Designing an antibody Fv against the molybdopterin synthase sulfur carrier subunit

The starting design is an antibody Fv modelled against the molybdopterin synthase sulfur carrier subunit of an unclassified Spirochaetota bacterium. All structures and binding effects described here are computed, not measured.

Target: MKITIKTFASLRDAAGFDEKEIIVPEGITIDEVVRRLSVSFEGLAARKGSLLYAVNEEYARPDTVLAEGDILAMFPPVSGG

Starting design: VH: QVQLVQSGAEVKKPGSSVKVSCKASGGSFNKIIISWVRQAPGQGLEWMGSITLKKGTANYAQKFQGRVTITADESTSTAYMELSSLRSEDTAVYYCARRRDFRFSHWGQGTLVTVSS VL: DIQMTQSPSSVSASVGDRVTITCRASQGVYALLNWYQQKPGKAPKLLIYAADVLYSGVPSRFSGSGSGTDFTLTISSLQPEDFATYYCQQGWKGVTFGQGTKVEIK

Computed backbone of the complex, before any changes:
Amino acid sequence: MKITIKTFASLRDAAGFDEKEIIVPEGITIDEVVRRLSVSFEGLAARKGSLLYAVNEEYARPDTVLAEGDILAMFPPVSGG
Amino acid sequence: QVQLVQSGAEVKKPGSSVKVSCKASGGSFNKIIISWVRQAPGQGLEWMGSITLKKGTANYAQKFQGRVTITADESTSTAYMELSSLRSEDTAVYYCARRRDFRFSHWGQGTLVTVSS
Amino acid sequence: DIQMTQSPSSVSASVGDRVTITCRASQGVYALLNWYQQKPGKAPKLLIYAADVLYSGVPSRFSGSGSGTDFTLTISSLQPEDFATYYCQQGWKGVTFGQGTKVEIK
């Protein structure tokens, strides 16, 4: 199935891309997509345990199952207090 | 060039419902999210909810949960917002807007809904 | 819900003045903070997205700054066409607008 990955904030520079379409197996989770992307993108590998996600502009947990045509947005950790 | 065209103004009595349409045209809409935002006279902007046209999944602002129903017809590229149990304080201009990358760059012309007895 | 507190509620200013509007989120929203201009009887118009990026066709006298919870819109030299109401909007969790800031002449 085809999904779109978008990176936001400082993650764009760290990942080395803003937007990318990828082909993945049906039933894949966000965690597994990030694991696969981390093989090719070192900036993601260094950050993957702390990233935040949205699917189709709604906040999503790492175990969320993706569907055909989904847009996965990825963000660096929120700077807290 | 994306355009959003809304249905015309409506006058409603308290306790009734209104259904406003928003037709998207002028582009490809496979990944379109349509949001509904209202504005009472002299007041600020208030988000009501959104729908993904392709998936038909809607989400709602907590304030409107239970009174608003947002639907879509992908075949006609049209979103609908229905607000039930209308009160005078629901008098407002209702906008649809395309949500993309967490922002609203394209807005419909607005639909005035007047609720009066 | 994430509350967006915008200030001031109005400002009276002259052409050429520097105008600063602030927006505070009740919790962090990254840079998913947008600014809109609205004139009477018109739909809002996107000015700034991602906290500090000018939308296409927006004059460079508009600028945005901030991240997390505290954000600012600045108009460096106010022009006659800039008298309008301005709104901030967070897009991280749901959508919330600030209450608006009316910029008036004089």

Numbering is sequential along each chain. Binder residues carry HC or LC for the heavy or light chain, and unprefixed residues are the target's. The parent is the best design so far.

HC F102, in CDR-H3, lies against F8, A54, A73 and F75 on the target's strands, and against E57. It and HC D101 make backbone hydrogen bonds to E57, whose loop also meets HC I33, HC N59 and HC R99. Salt bridges join HC R99 to E57, HC D101 to K6, HC K31 to E21 and HC K55 to D70. LC Y30, LC L32 and LC W92 gather around F75, while LC K93 rests on Y59.

1. HC I33R, HC R99K, HC D101S and HC F102M together reduce predicted binding. The Fv can no longer be placed with confidence. All four original residues engage E57, and the changes also remove the acid paired with K6 and the ring lying on the strands. Their separate effects are unknown.

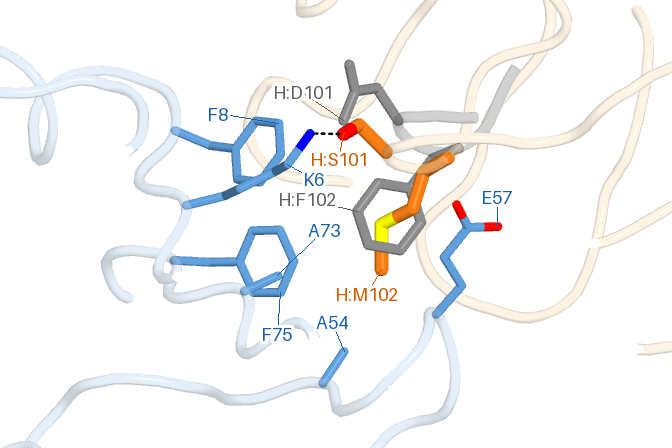
HC F102M and HC D101S near K6, F8, E57 and F75, with old side chains gray, new ones orange and target residues blue. In every panel, a dashed line is a polar contact in that particular model; the description keeps to bonds found in a majority of the models.

2. With LC Y30E and LC L32V, predicted binding is weaker, and the binding mode becomes uncertain. In the parent, both CDR-L1 residues touch F75, and the tyrosine also reaches L52 and V78. A carboxylate probably suits this nonpolar surface poorly, though the shorter valine may also contribute.

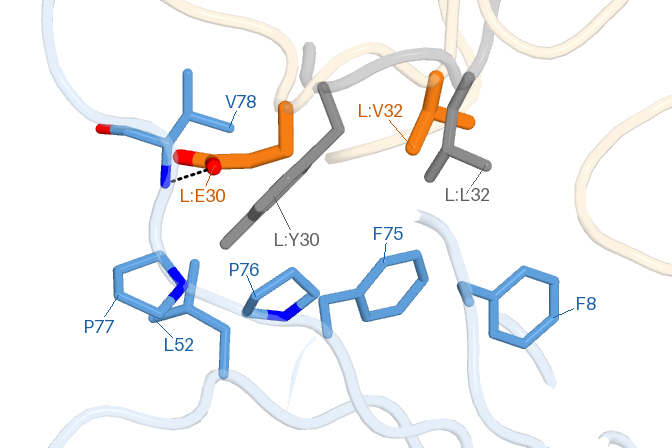
LC Y30E and LC L32V near L52, F75 and V78.

3. The design with HC I33V and LC K93D scores below the parent. No reliable complex emerges. Valine shortens a side chain lying against E57, while aspartate replaces the lysine on Y59 and brings negative charge toward an already acidic loop. Either could be responsible.

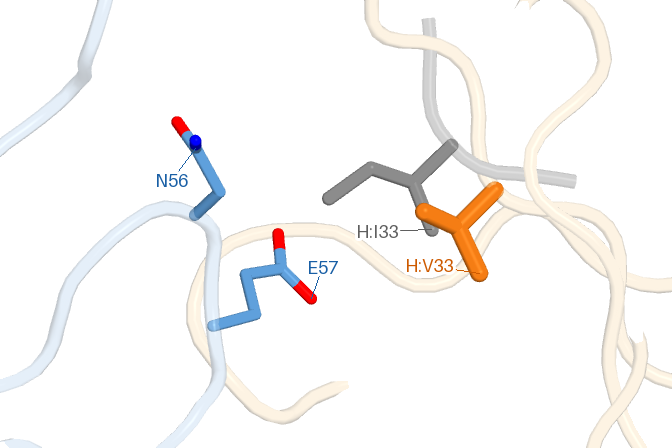
HC I33V beside N56 and E57.

4. LC L32N alone underperforms in silico, leaving the Fv's position in doubt. The parent's leucine sits against F75. Asparagine is similar in size but polar, which suggests that this aromatic ring needs a nonpolar neighbour.

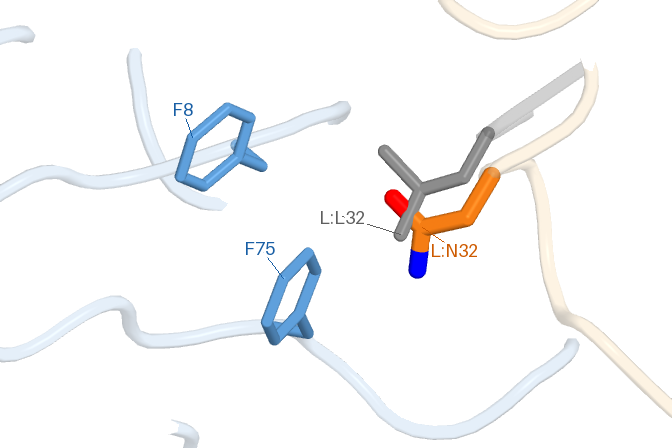
LC L32N beside F8 and F75.

5. Combining HC I33M, HC R99T, HC D101T and LC Y30L gives weaker predicted binding, without a trustworthy placement. The two threonines remove the charges paired with E57 and K6. That is a plausible cause, but the other two changes cannot be separated from it.

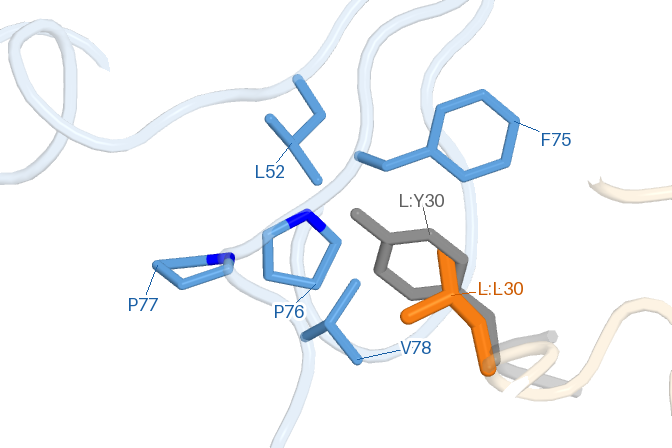
LC Y30L near L52, F75 and V78, with the variant laid onto the parent's pose.

6. HC R99T by itself is predicted to bind more weakly, and its orientation is unresolved. Arginine lies along E57 and forms a salt bridge with it, whereas threonine is short and neutral. The acidic loop appears to need a long, positive partner, and this change could alone account for the drop in design 5.

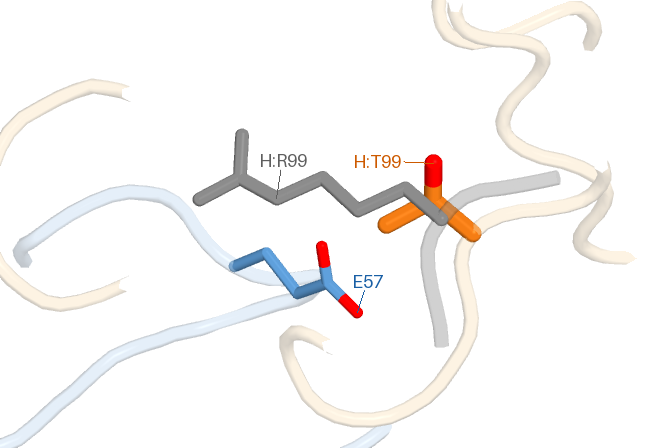
HC R99T beside E57.

7. LC Y30I improves predicted binding and is carried forward. Tyrosine touches L52, F75 and V78 and hydrogen-bonds to the P76 backbone, while isoleucine keeps only F75. A compact aliphatic group may fit this surface more easily, but the contacts do not explain the gain.

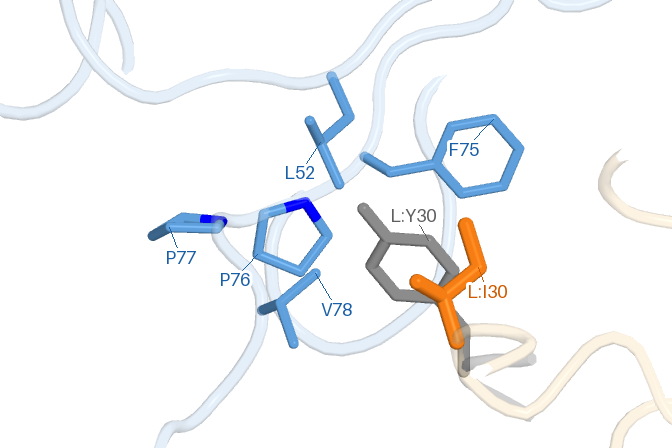
LC Y30I near L52, F75, P76 and V78.

8. With LC W92L, the design scores below the new parent. The CDR-L3 tryptophan spans L52, Y59 and F75, whereas leucine only grazes Y59 and F75. Hydrophobicity alone seems insufficient here, probably because a broad ring is needed to cover the patch.

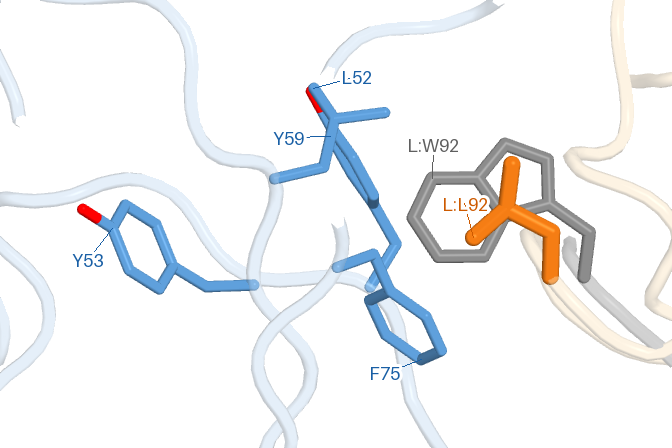
LC W92L near L52, Y59 and F75.

9. Predicted binding is much weaker with HC N59V, HC R99K, HC F102L and LC K93V. The model finds no dependable arrangement. Valine cannot make the side-chain hydrogen bond that HC N59 offers E58, leucine gives the strands less surface than phenylalanine, and the residue on Y59 is shortened. No single change can be blamed.

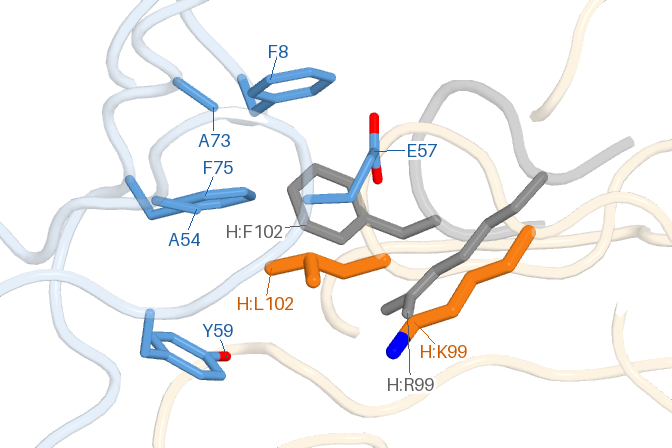
HC F102L and HC R99K near F8, A54, E57 and F75.

10. The pair HC K55R and HC F102Y underperforms the parent in silico. Arginine preserves the salt bridge to D70. Tyrosine retains most of the phenylalanine's contacts but loses A73, while LC I30 gains V78. The added hydroxyl may fit poorly on the nonpolar strand surface, although neither change is tested alone.

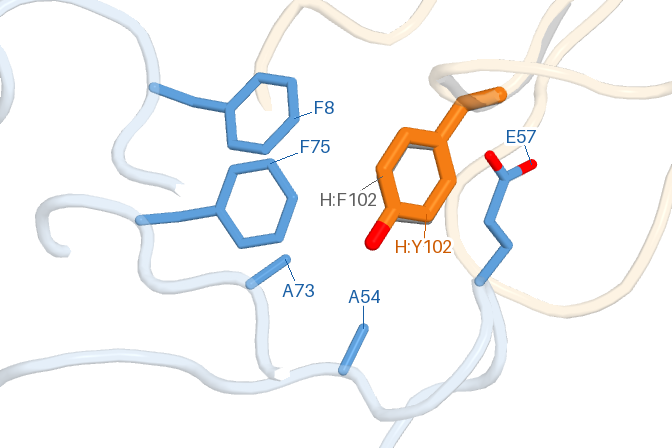
HC F102Y near F8, A54, E57, A73 and F75.

11. HC R99F sharply reduces predicted binding, and the complex becomes ill defined. In this parent, arginine makes both a salt bridge to E57 and a hydrogen bond to its backbone. A phenyl ring can supply neither. Taken with design 6, this suggests that bulk cannot stand in for charge and hydrogen bonding.

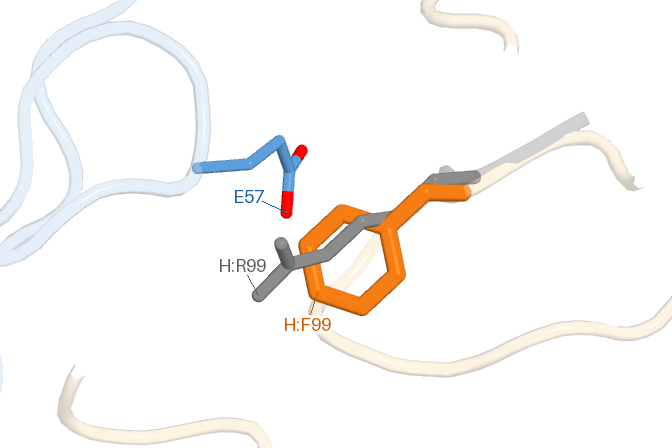
HC R99F beside E57.

12. A design carrying HC I33T, HC D101T, LC I30F and LC L32K scores far below the parent. Its placement is unreliable. It removes the salt bridge to K6, makes the side chain against N56 and E57 more polar, and puts both a larger ring and a charge beside F75. The lysine may repeat the polarity problem of design 4, but it is not isolated.

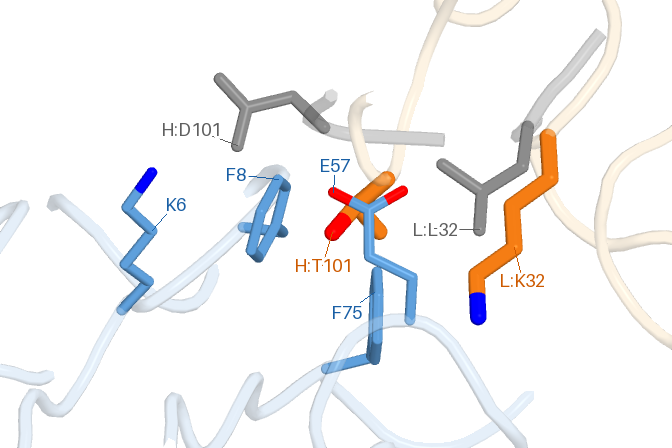
HC D101T and LC L32K near K6, F8, E57 and F75, with the variant laid onto the parent's pose.

13. HC R99M, HC F102Y, LC I30Y and LC L32I together are predicted to bind far more weakly. No convincing binding mode remains. Methionine offers length without charge at E57, and the return to LC Y30 undoes design 7. Both are plausible costs, mixed with two further changes beside F75.

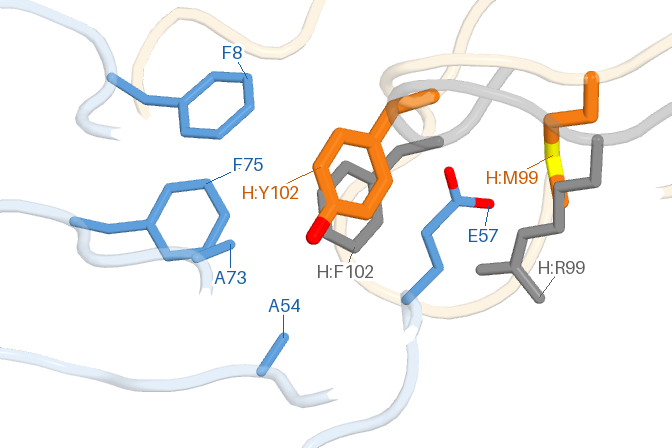
HC F102Y and HC R99M near F8, A54, E57 and F75.

14. With HC K31H and HC T52V, predicted binding is much stronger, and this design becomes the parent. The CDR-H1 lysine touches I71 but, in the preceding parent, no longer pairs with E21. Histidine keeps I71 and adds a hydrogen bond to N56. In CDR-H2, valine settles against N56, where threonine has no steady contact, and HC K55 gains a hydrogen bond to the E68 backbone. Closer engagement of these loops probably explains the gain, which belongs to the pair.

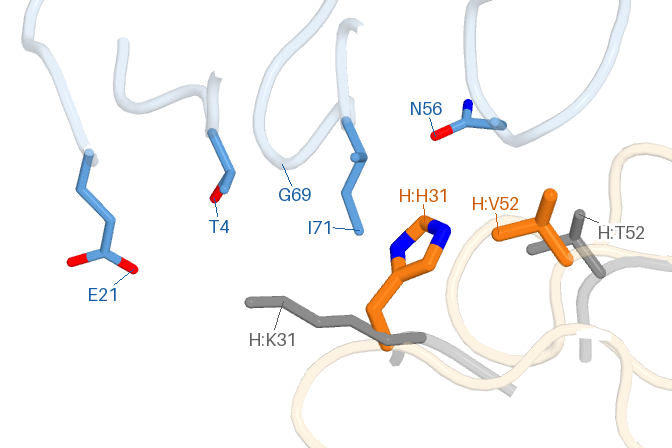
HC K31H and HC T52V near E21, N56, G69 and I71.

15. HC R100H leaves predicted binding essentially unchanged and is not kept. Arginine holds a positive charge near K6, while histidine only brushes K6 and E57. Elsewhere, HC R99 gains a salt bridge to E58 and LC I30 loses a contact the parent makes with L52. Any relief of repulsion seems small or offset.

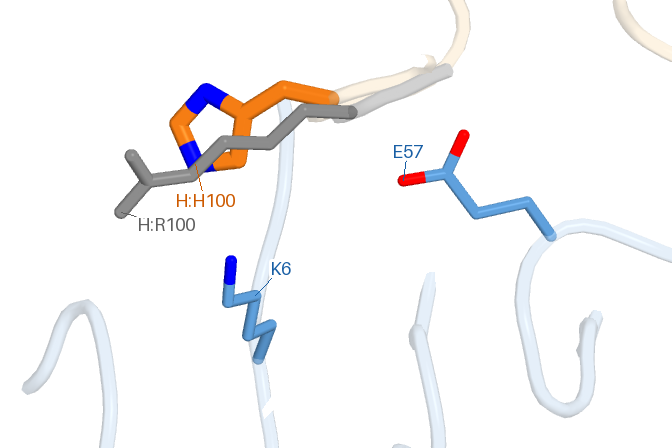
HC R100H beside K6 and E57.

16. HC R99K scores level with the parent, which is retained. Lysine still lies along E57 and hydrogen-bonds to its backbone, but the salt bridge moves to E58. Since threonine and phenylalanine both fare worse, a long cation near this loop seems to matter more than which glutamate it meets.

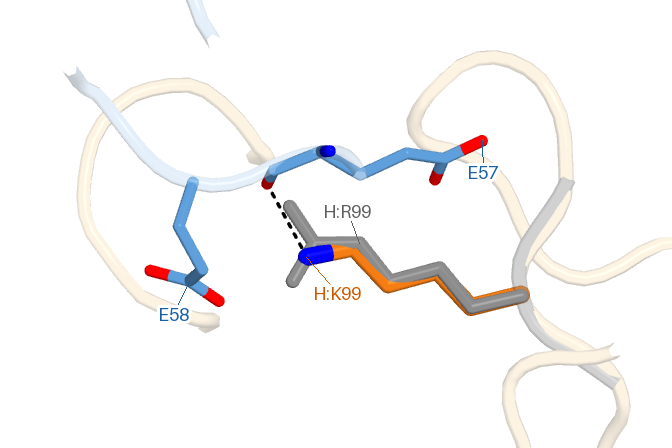
HC R99K beside E57 and E58.

17. The combination of HC R99K, LC I30L, LC D52S and LC G91S outperforms the parent in silico and is kept. Lysine stays against E57 without the arginine's salt bridge or hydrogen bond, and leucine touches L52 and F75 as isoleucine does. LC position 52 remains without a steady contact, LC position 91 still only skims E57, and HC D101 loses contact with F8. These contacts do not explain the improvement, and no one change can be credited.

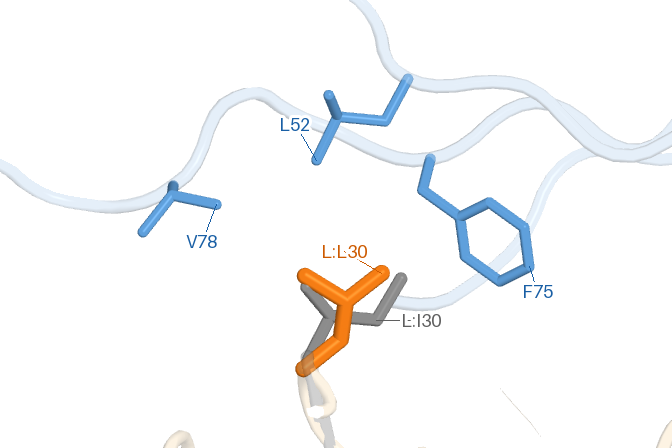
LC I30L near L52, F75 and V78.

Design 17 is the best overall, with a confidently modelled interface and predicted binding far stronger than the start. It carries HC K31H, HC T52V, HC R99K, LC Y30L, LC D52S and LC G91S. In this model, HC H31 hydrogen-bonds to the G69 backbone, and the HC V52 contact with N56 is no longer evident.

Final design: VH: QVQLVQSGAEVKKPGSSVKVSCKASGGSFNHIIISWVRQAPGQGLEWMGSIVLKKGTANYAQKFQGRVTITADESTSTAYMELSSLRSEDTAVYYCARKRDFRFSHWGQGTLVTVSS VL: DIQMTQSPSSVSASVGDRVTITCRASQGVLALLNWYQQKPGKAPKLLIYAASVLYSGVPSRFSGSGSGTDFTLTISSLQPEDFATYYCQQSWKGVTFGQGTKVEIK

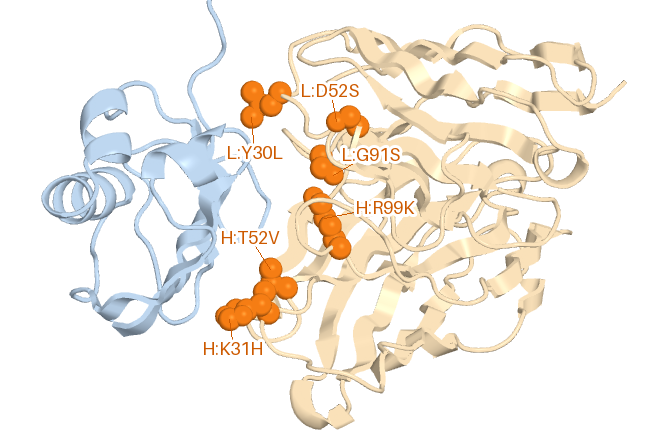
The final complex, with the target pale blue, the binder pale orange and side chains that differ from the start as orange spheres.

The predictions favor nonpolar cover for the strand surface around F75: tryptophan at LC 92, leucine at LC 32, and isoleucine or leucine at LC 30. Phenylalanine at HC 102 spans F8, A54, A73 and F75, although its replacements are tested only in combination. At the E57 and E58 loop, they favor arginine or lysine at HC 99. Histidine at HC 31 with valine at HC 52 suits the region around N56 and I71.

The best designs also retain HC D101 against K6, HC K55 against D70, HC N59 against E58, HC I33 against N56 and E57, and LC K93 against Y59, though none is tested alone. HC 100 tolerates arginine or histidine. The predictions argue against a neutral residue at HC 99, a polar one at LC 32, and shrinking LC W92.